# Sequence changes in a minibinder against a Nicotiana cystatin domain-containing protein

The binder covered a largely hydrophobic surface of a Nicotiana cystatin domain-containing protein, extending from the N-terminal strands and adjoining helix to two turns near the C-terminus. The binder itself comprised 65 residues in two helices.

Target sequence: MEEVQIRISQGPLIRKVTVKTNTTILMMILLCMRAVRRMSRELQDEYNRQVDESEGFDITLDLTLGAGIGAPILPQRGNEGDPIFVDLSRRAIENFNSQNATTYRYVKNVTVNTSYAAGMWCYITFEARDADANATTDDDSSALKTFQALAWWGIDGERDVRYCRFKKPSTH

Starting binder: NEELEKILKEMKETYKEAKETEEQLKEEAEKTGSKILKMIAEMLKMAIKFLEMLIMKLMMYLEKN

All structures were computed, and the effect of each swap was inferred from the predicted interface rather than measured. Each mutant was compared with the parent sequence, meaning the best design up to that point.

## 1. T21→I/M43→E/M53→K

In this mutant, the predicted interaction with the target was weakened. Binder position 21 lost its hydrogen bond to the backbone of target K20, and K53 kept target Y116 but lost T64. Binder E43 placed a charge against hydrophobic target M33, a plausible penalty.

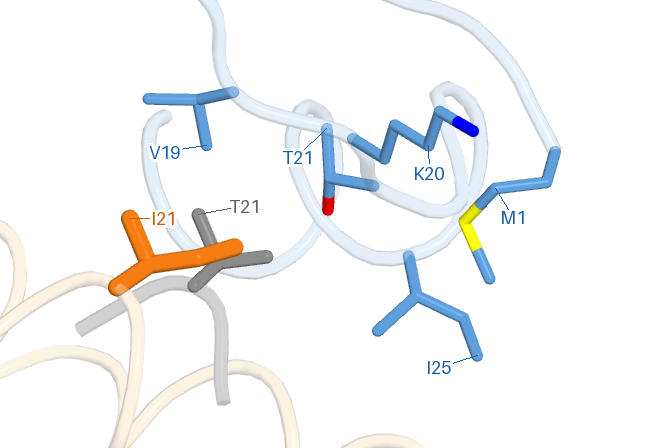
T21→I near target M1, V19, K20, T21 and I25, with the old side chain gray, the new one orange and target residues blue. Here and below, any dashes link polar atoms that lie close in one sampled model; some don't hold up in repeat predictions, and the text doesn't count them.

## 2. E17→M

With E17→M included, predicted binding tracked the parent sequence closely. Methionine still lay against target M1 but gave up the hydrogen bond to N22, suggesting that this bond was dispensable.

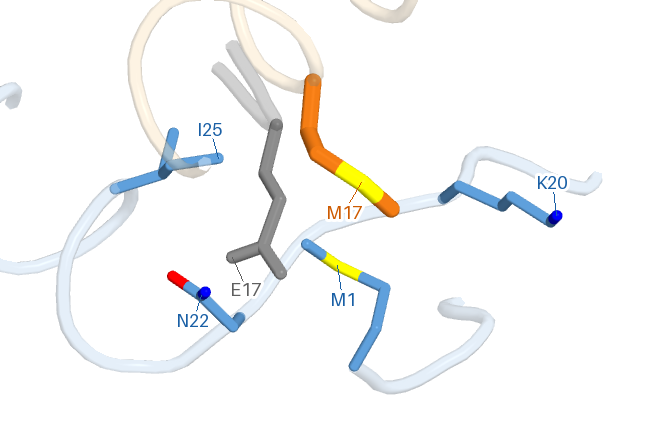
E17→M near target M1, K20, N22 and I25.

## 3. Y15→M

The Y15→M mutant was expected to bind far less avidly than the parent sequence. Tyrosine had rested on target I155, whereas the mutant could not be placed reliably. A rigid ring may have supported this turn better than flexible methionine.

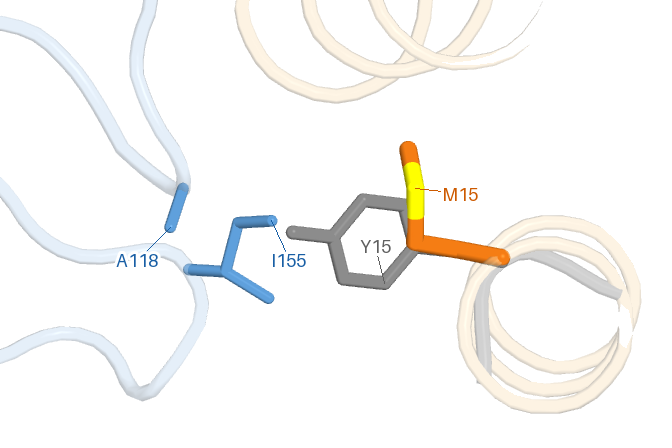
Y15→M overlaid on the earlier pose, beside target A118 and I155.

## 4. Y15→F/E17→Y/T21→K

Predicted affinity after these swaps stood below that of the parent sequence. The binder adopted a different pose, with F15 making no stable contact. Binder positions 17 and 21, formerly hydrogen-bonded to target N22 and K20, only grazed the surface. No single swap could be blamed.

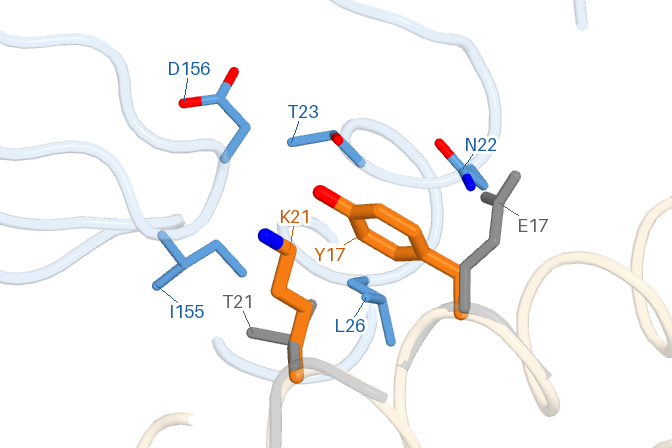
E17→Y/T21→K near target N22, L26, I155 and D156, with the old binder overlaid on the new pose.

## 5. Q24→E/K49→S/M53→K

This combination was computed to be neutral for binding. Binder position 24 lost its hydrogen bonds to the backbone of target T18 and K20, S49 had no lasting partner, and K53 retained only target Y116. New contacts, including a salt bridge from binder K16 to target D156, may have compensated.

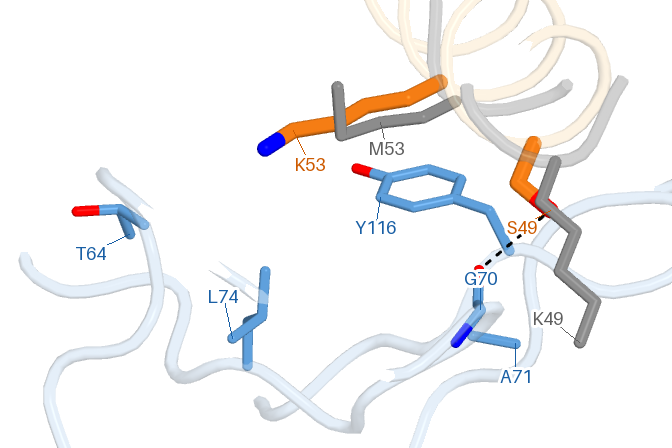
M53→K/K49→S near target T64, G70, A71, L74 and Y116.

## 6. T21→I

In the T21→I mutant, the modelled interaction was preserved. Isoleucine exchanged a hydrogen bond to the target backbone for packing against target K20 and T21. Since M53→K had also been tolerated in mutant 5, M43→E became the likeliest liability in mutant 1, though it was never tested alone.

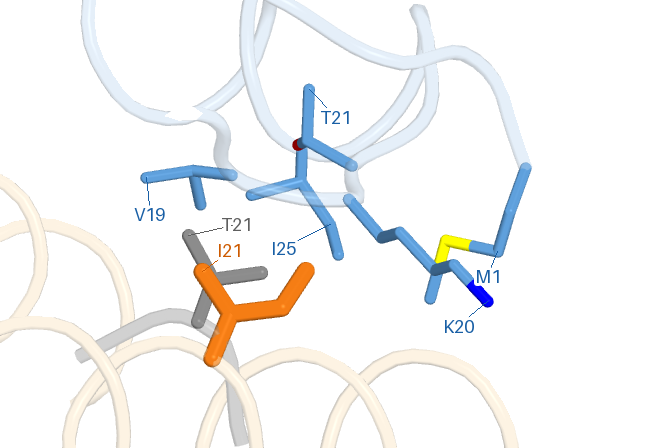
T21→I beside target M1, V19, K20, T21 and I25.

## 7. K12→S/A18→L/M60→A

With these swaps included, the binder was predicted to fall far short of the parent sequence. No reliable pose emerged. Binder K12 had held target I155, A18 had met target I25, and M60 had nestled among target I84, F85, M120 and W153. Lost packing or crowding by leucine could have contributed.

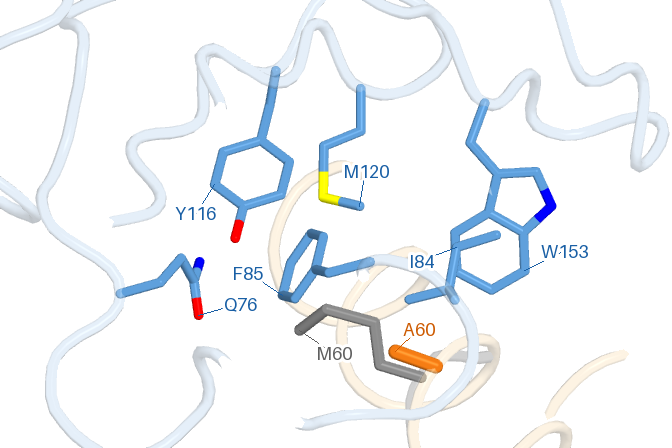
M60→A overlaid on the earlier pose, near target I84, F85, M120 and W153.

## 8. Q24→R

The Q24→R mutant was expected to bind much as the parent sequence did. Arginine kept the hydrogen bond to the backbone of target K20 but lost T18 and V19, so those contacts appeared to matter little.

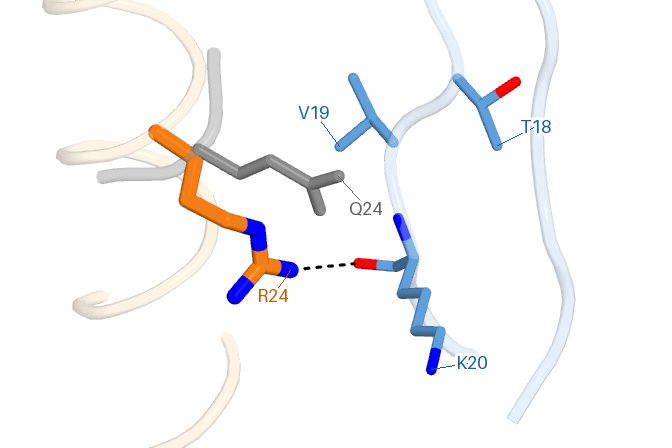
Q24→R beside target T18, V19 and K20.

## 9. E17→Q/K38→E/K49→R

Predicted affinity after these swaps stood above that of the parent sequence, and all three were carried forward. Binder Q17 met target M1 and N22 as glutamate had, position 38 still lacked a stable partner, and R49 only brushed target A71, Y116 and A117. The contacts did not explain the gain.

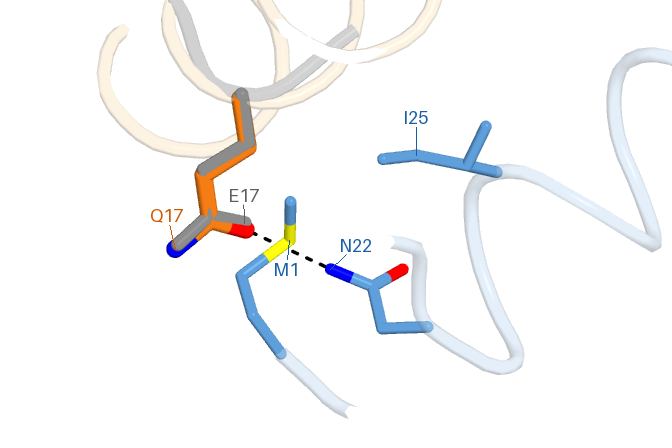
E17→Q near target M1, N22 and I25.

## 10. E52→D

This swap was computed to stabilize binding and entered the parent sequence. Glutamate had hydrogen-bonded to the backbone of target A118 alone, whereas aspartate bonded to those of A117, A118 and G119 and also met Y116. The shorter side chain apparently seated its carboxylate better in this turn.

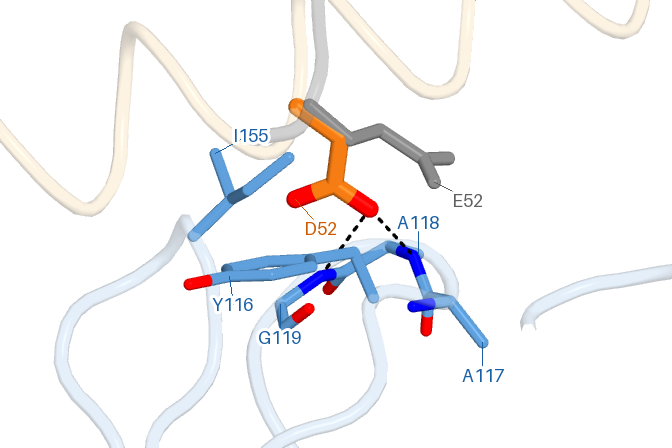
E52→D beside target Y116, A117, A118, G119 and I155.

## 11. D52→V

In the D52→V mutant, the predicted interaction was preserved, and the parent sequence kept aspartate. Valine lost the hydrogen bonds but fitted against target Y116, A117 and G119. Compact nonpolar packing seemed able to replace the polar network.

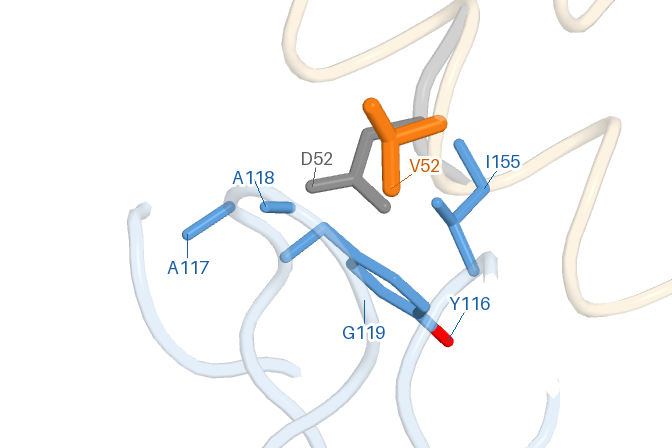
D52→V beside target Y116, A117, A118, G119 and I155.

## 12. Y15→V/M53→Y/M56→W

Carrying these swaps, the binder was predicted to underperform the parent sequence by a wide margin. Its placement became uncertain. Binder M56 had been enclosed by target Y116, G119, M120 and W153 through I155, probably leaving little room for tryptophan. Added bulk at binder position 53 and the missing ring at 15 were other possible causes.

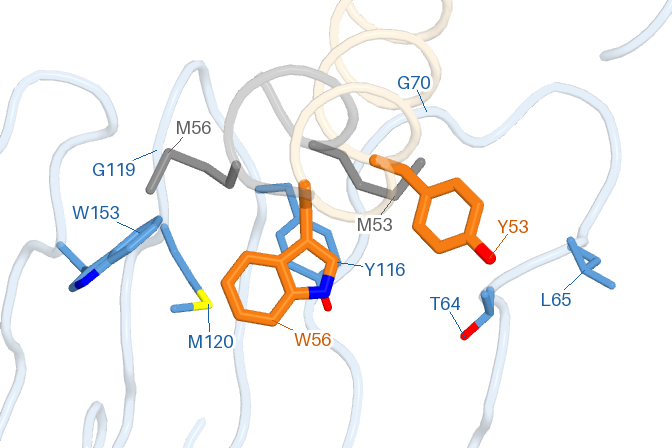
M56→W/M53→Y near target T64, Y116, G119, M120 and W153.

## 13. T21→I/R49→S/D52→E

This mutant was expected to bind less avidly than the parent sequence. By this stage binder R49 hydrogen-bonded to the backbone of target I69 and lay against P72, and serine lost both contacts. Binder E52 lacked the bond to target A117. Binder I21, tolerated alone earlier, met target V19, T21 and I25 and seemed less suspect.

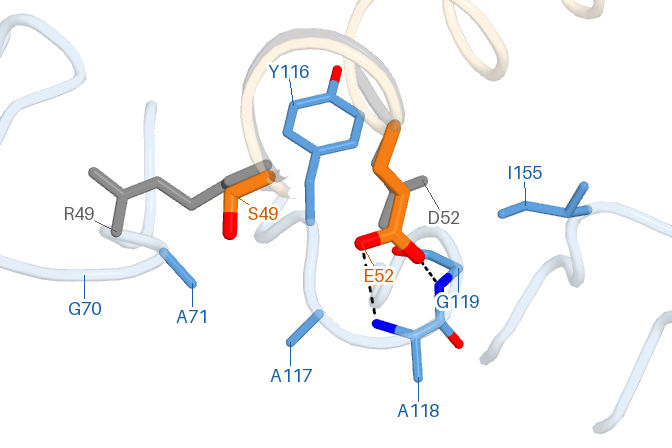
D52→E/R49→S near target G70, A71, Y116 through G119 and I155.

## 14. K12→F/T21→Y/K64→E

Modelled affinity after these swaps stood far below that of the parent sequence. No dependable pose was found. Binder K12 and T21 had hydrogen-bonded to the backbones of target I155 and K20, respectively. Binder K64 had formed a salt bridge with target D82, which glutamate would probably repel.

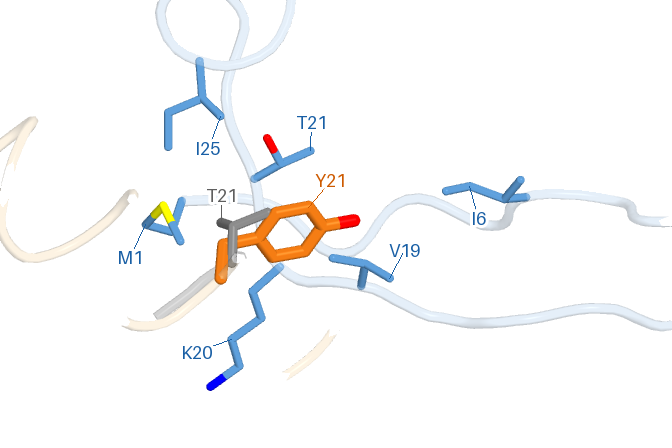
T21→Y overlaid on the earlier pose, near target V19, K20, T21 and I25.

## 15. Q17→E/R49→K/D52→E

These reversions were computed to be strongly destabilizing for binding. Binder E17 kept the same partners, K49 exchanged target I69 and P72 for G70, and E52 hydrogen-bonded only to target A118. Only K38→E still distinguished this mutant from the start, so that swap alone was unlikely to explain the earlier gains.

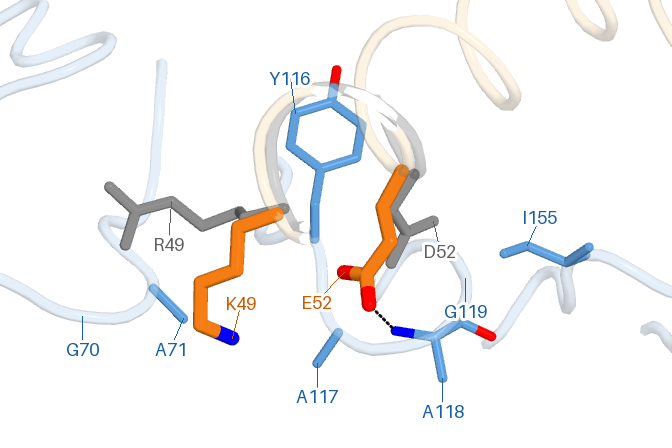
D52→E/R49→K near target G70, A71, Y116 through G119 and I155.

## 16. K12→L/T32→W/M53→L

In this mutant, the predicted interaction was greatly weakened. The binder could not be positioned with confidence. Binder T32 had met target I8 and Q10, where tryptophan may have been too large, and M53 had touched target T64 and Y116. Every mutant lacking binder K12 fared similarly, although each carried other swaps.

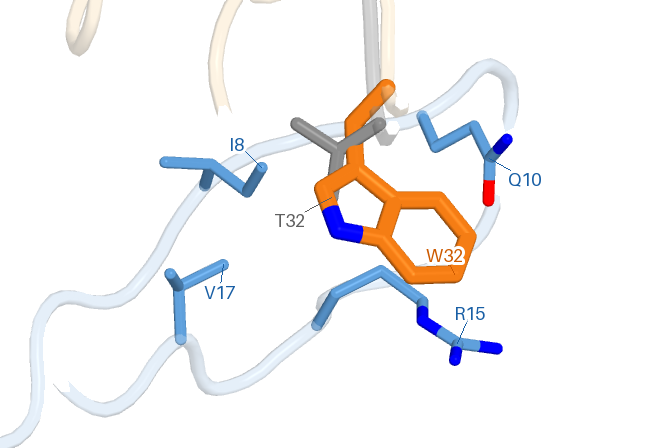
T32→W near target I8, Q10, R15 and V17.

## 17. Q17→K/F50→I/K64→M

With these swaps present, predicted binding trailed that of the parent sequence. Binder K17 lost the hydrogen bond to target N22, I50 kept target L65 but lost C32 and T64, and M64 could not form the salt bridge to target D82. Any of these losses could have mattered.

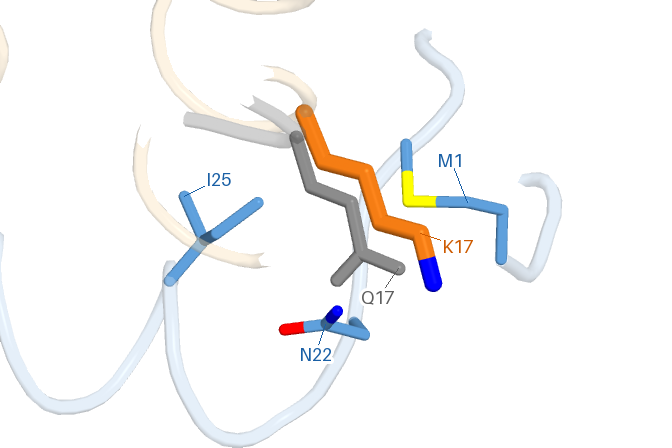
Q17→K near target M1, N22 and I25.

## 18. Y15→W/D52→V/M60→S

This mutant was expected to bind more avidly than the parent sequence and replaced it. Binder W15 laid a larger ring against the same target residues, A118 and I155. Binder V52 traded hydrogen bonds for packing that extended to target I155. Binder S60 gave up target F85 and M120, kept W153 and hydrogen-bonded to D82. Valine alone had been neutral, so the gain probably involved the other swaps or the combination.

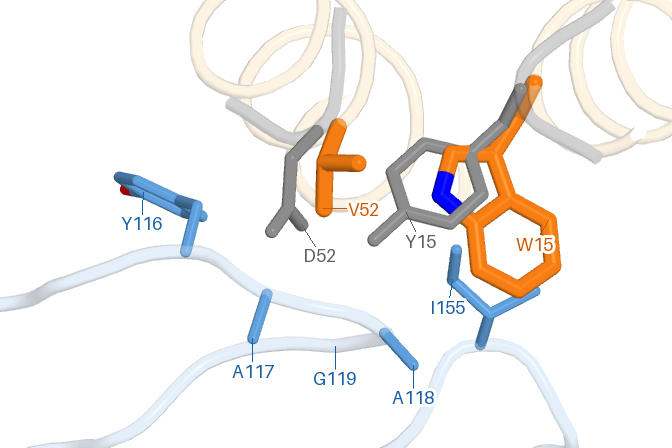
D52→V/Y15→W beside target Y116, A117, A118, G119 and I155.

## Final design and target preferences

Mutant 18 was the best design overall, with a confidently modelled interface and far better predicted binding than the start. It carried Y15→W/E17→Q/K38→E/K49→R/E52→V/M60→S.

Final binder: NEELEKILKEMKETWKQAKETEEQLKEEAEKTGSKILEMIAEMLKMAIRFLVMLIMKLMSYLEKN

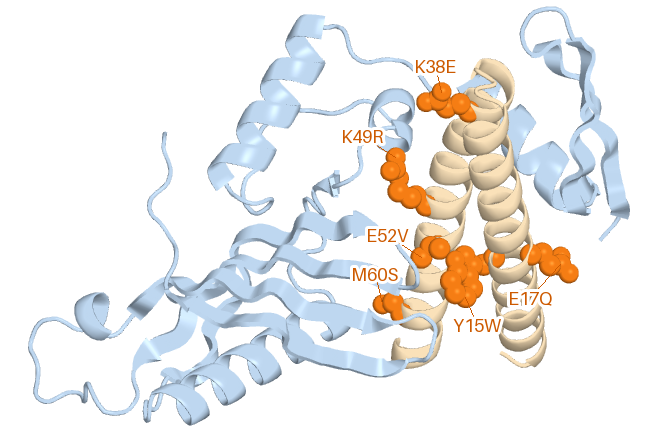
The final complex, with the target pale blue, the binder pale orange and side chains that differ from the start as orange spheres.

The predictions favored a close fit around the target turns containing A118 and I155. On the binder, this meant tryptophan or tyrosine at 15, compact aspartate or valine at 52, and retention of K12 and M56. Hydrophobic binder residues 43, 44, 47 and 51 covered the target helix from I25 to M33.

On the evidence of combined swaps, the predictions also favored binder R49 reaching the target backbone at I69 and G70, and binder K64 and S60 engaging target D82. Binder positions 17, 21 and 24 tolerated some variation. The predictions argued against losing the ring at binder position 15 or placing glutamate at 52 and, less certainly, against acidic residues at 43 or 64 and tryptophan at 32 or 56.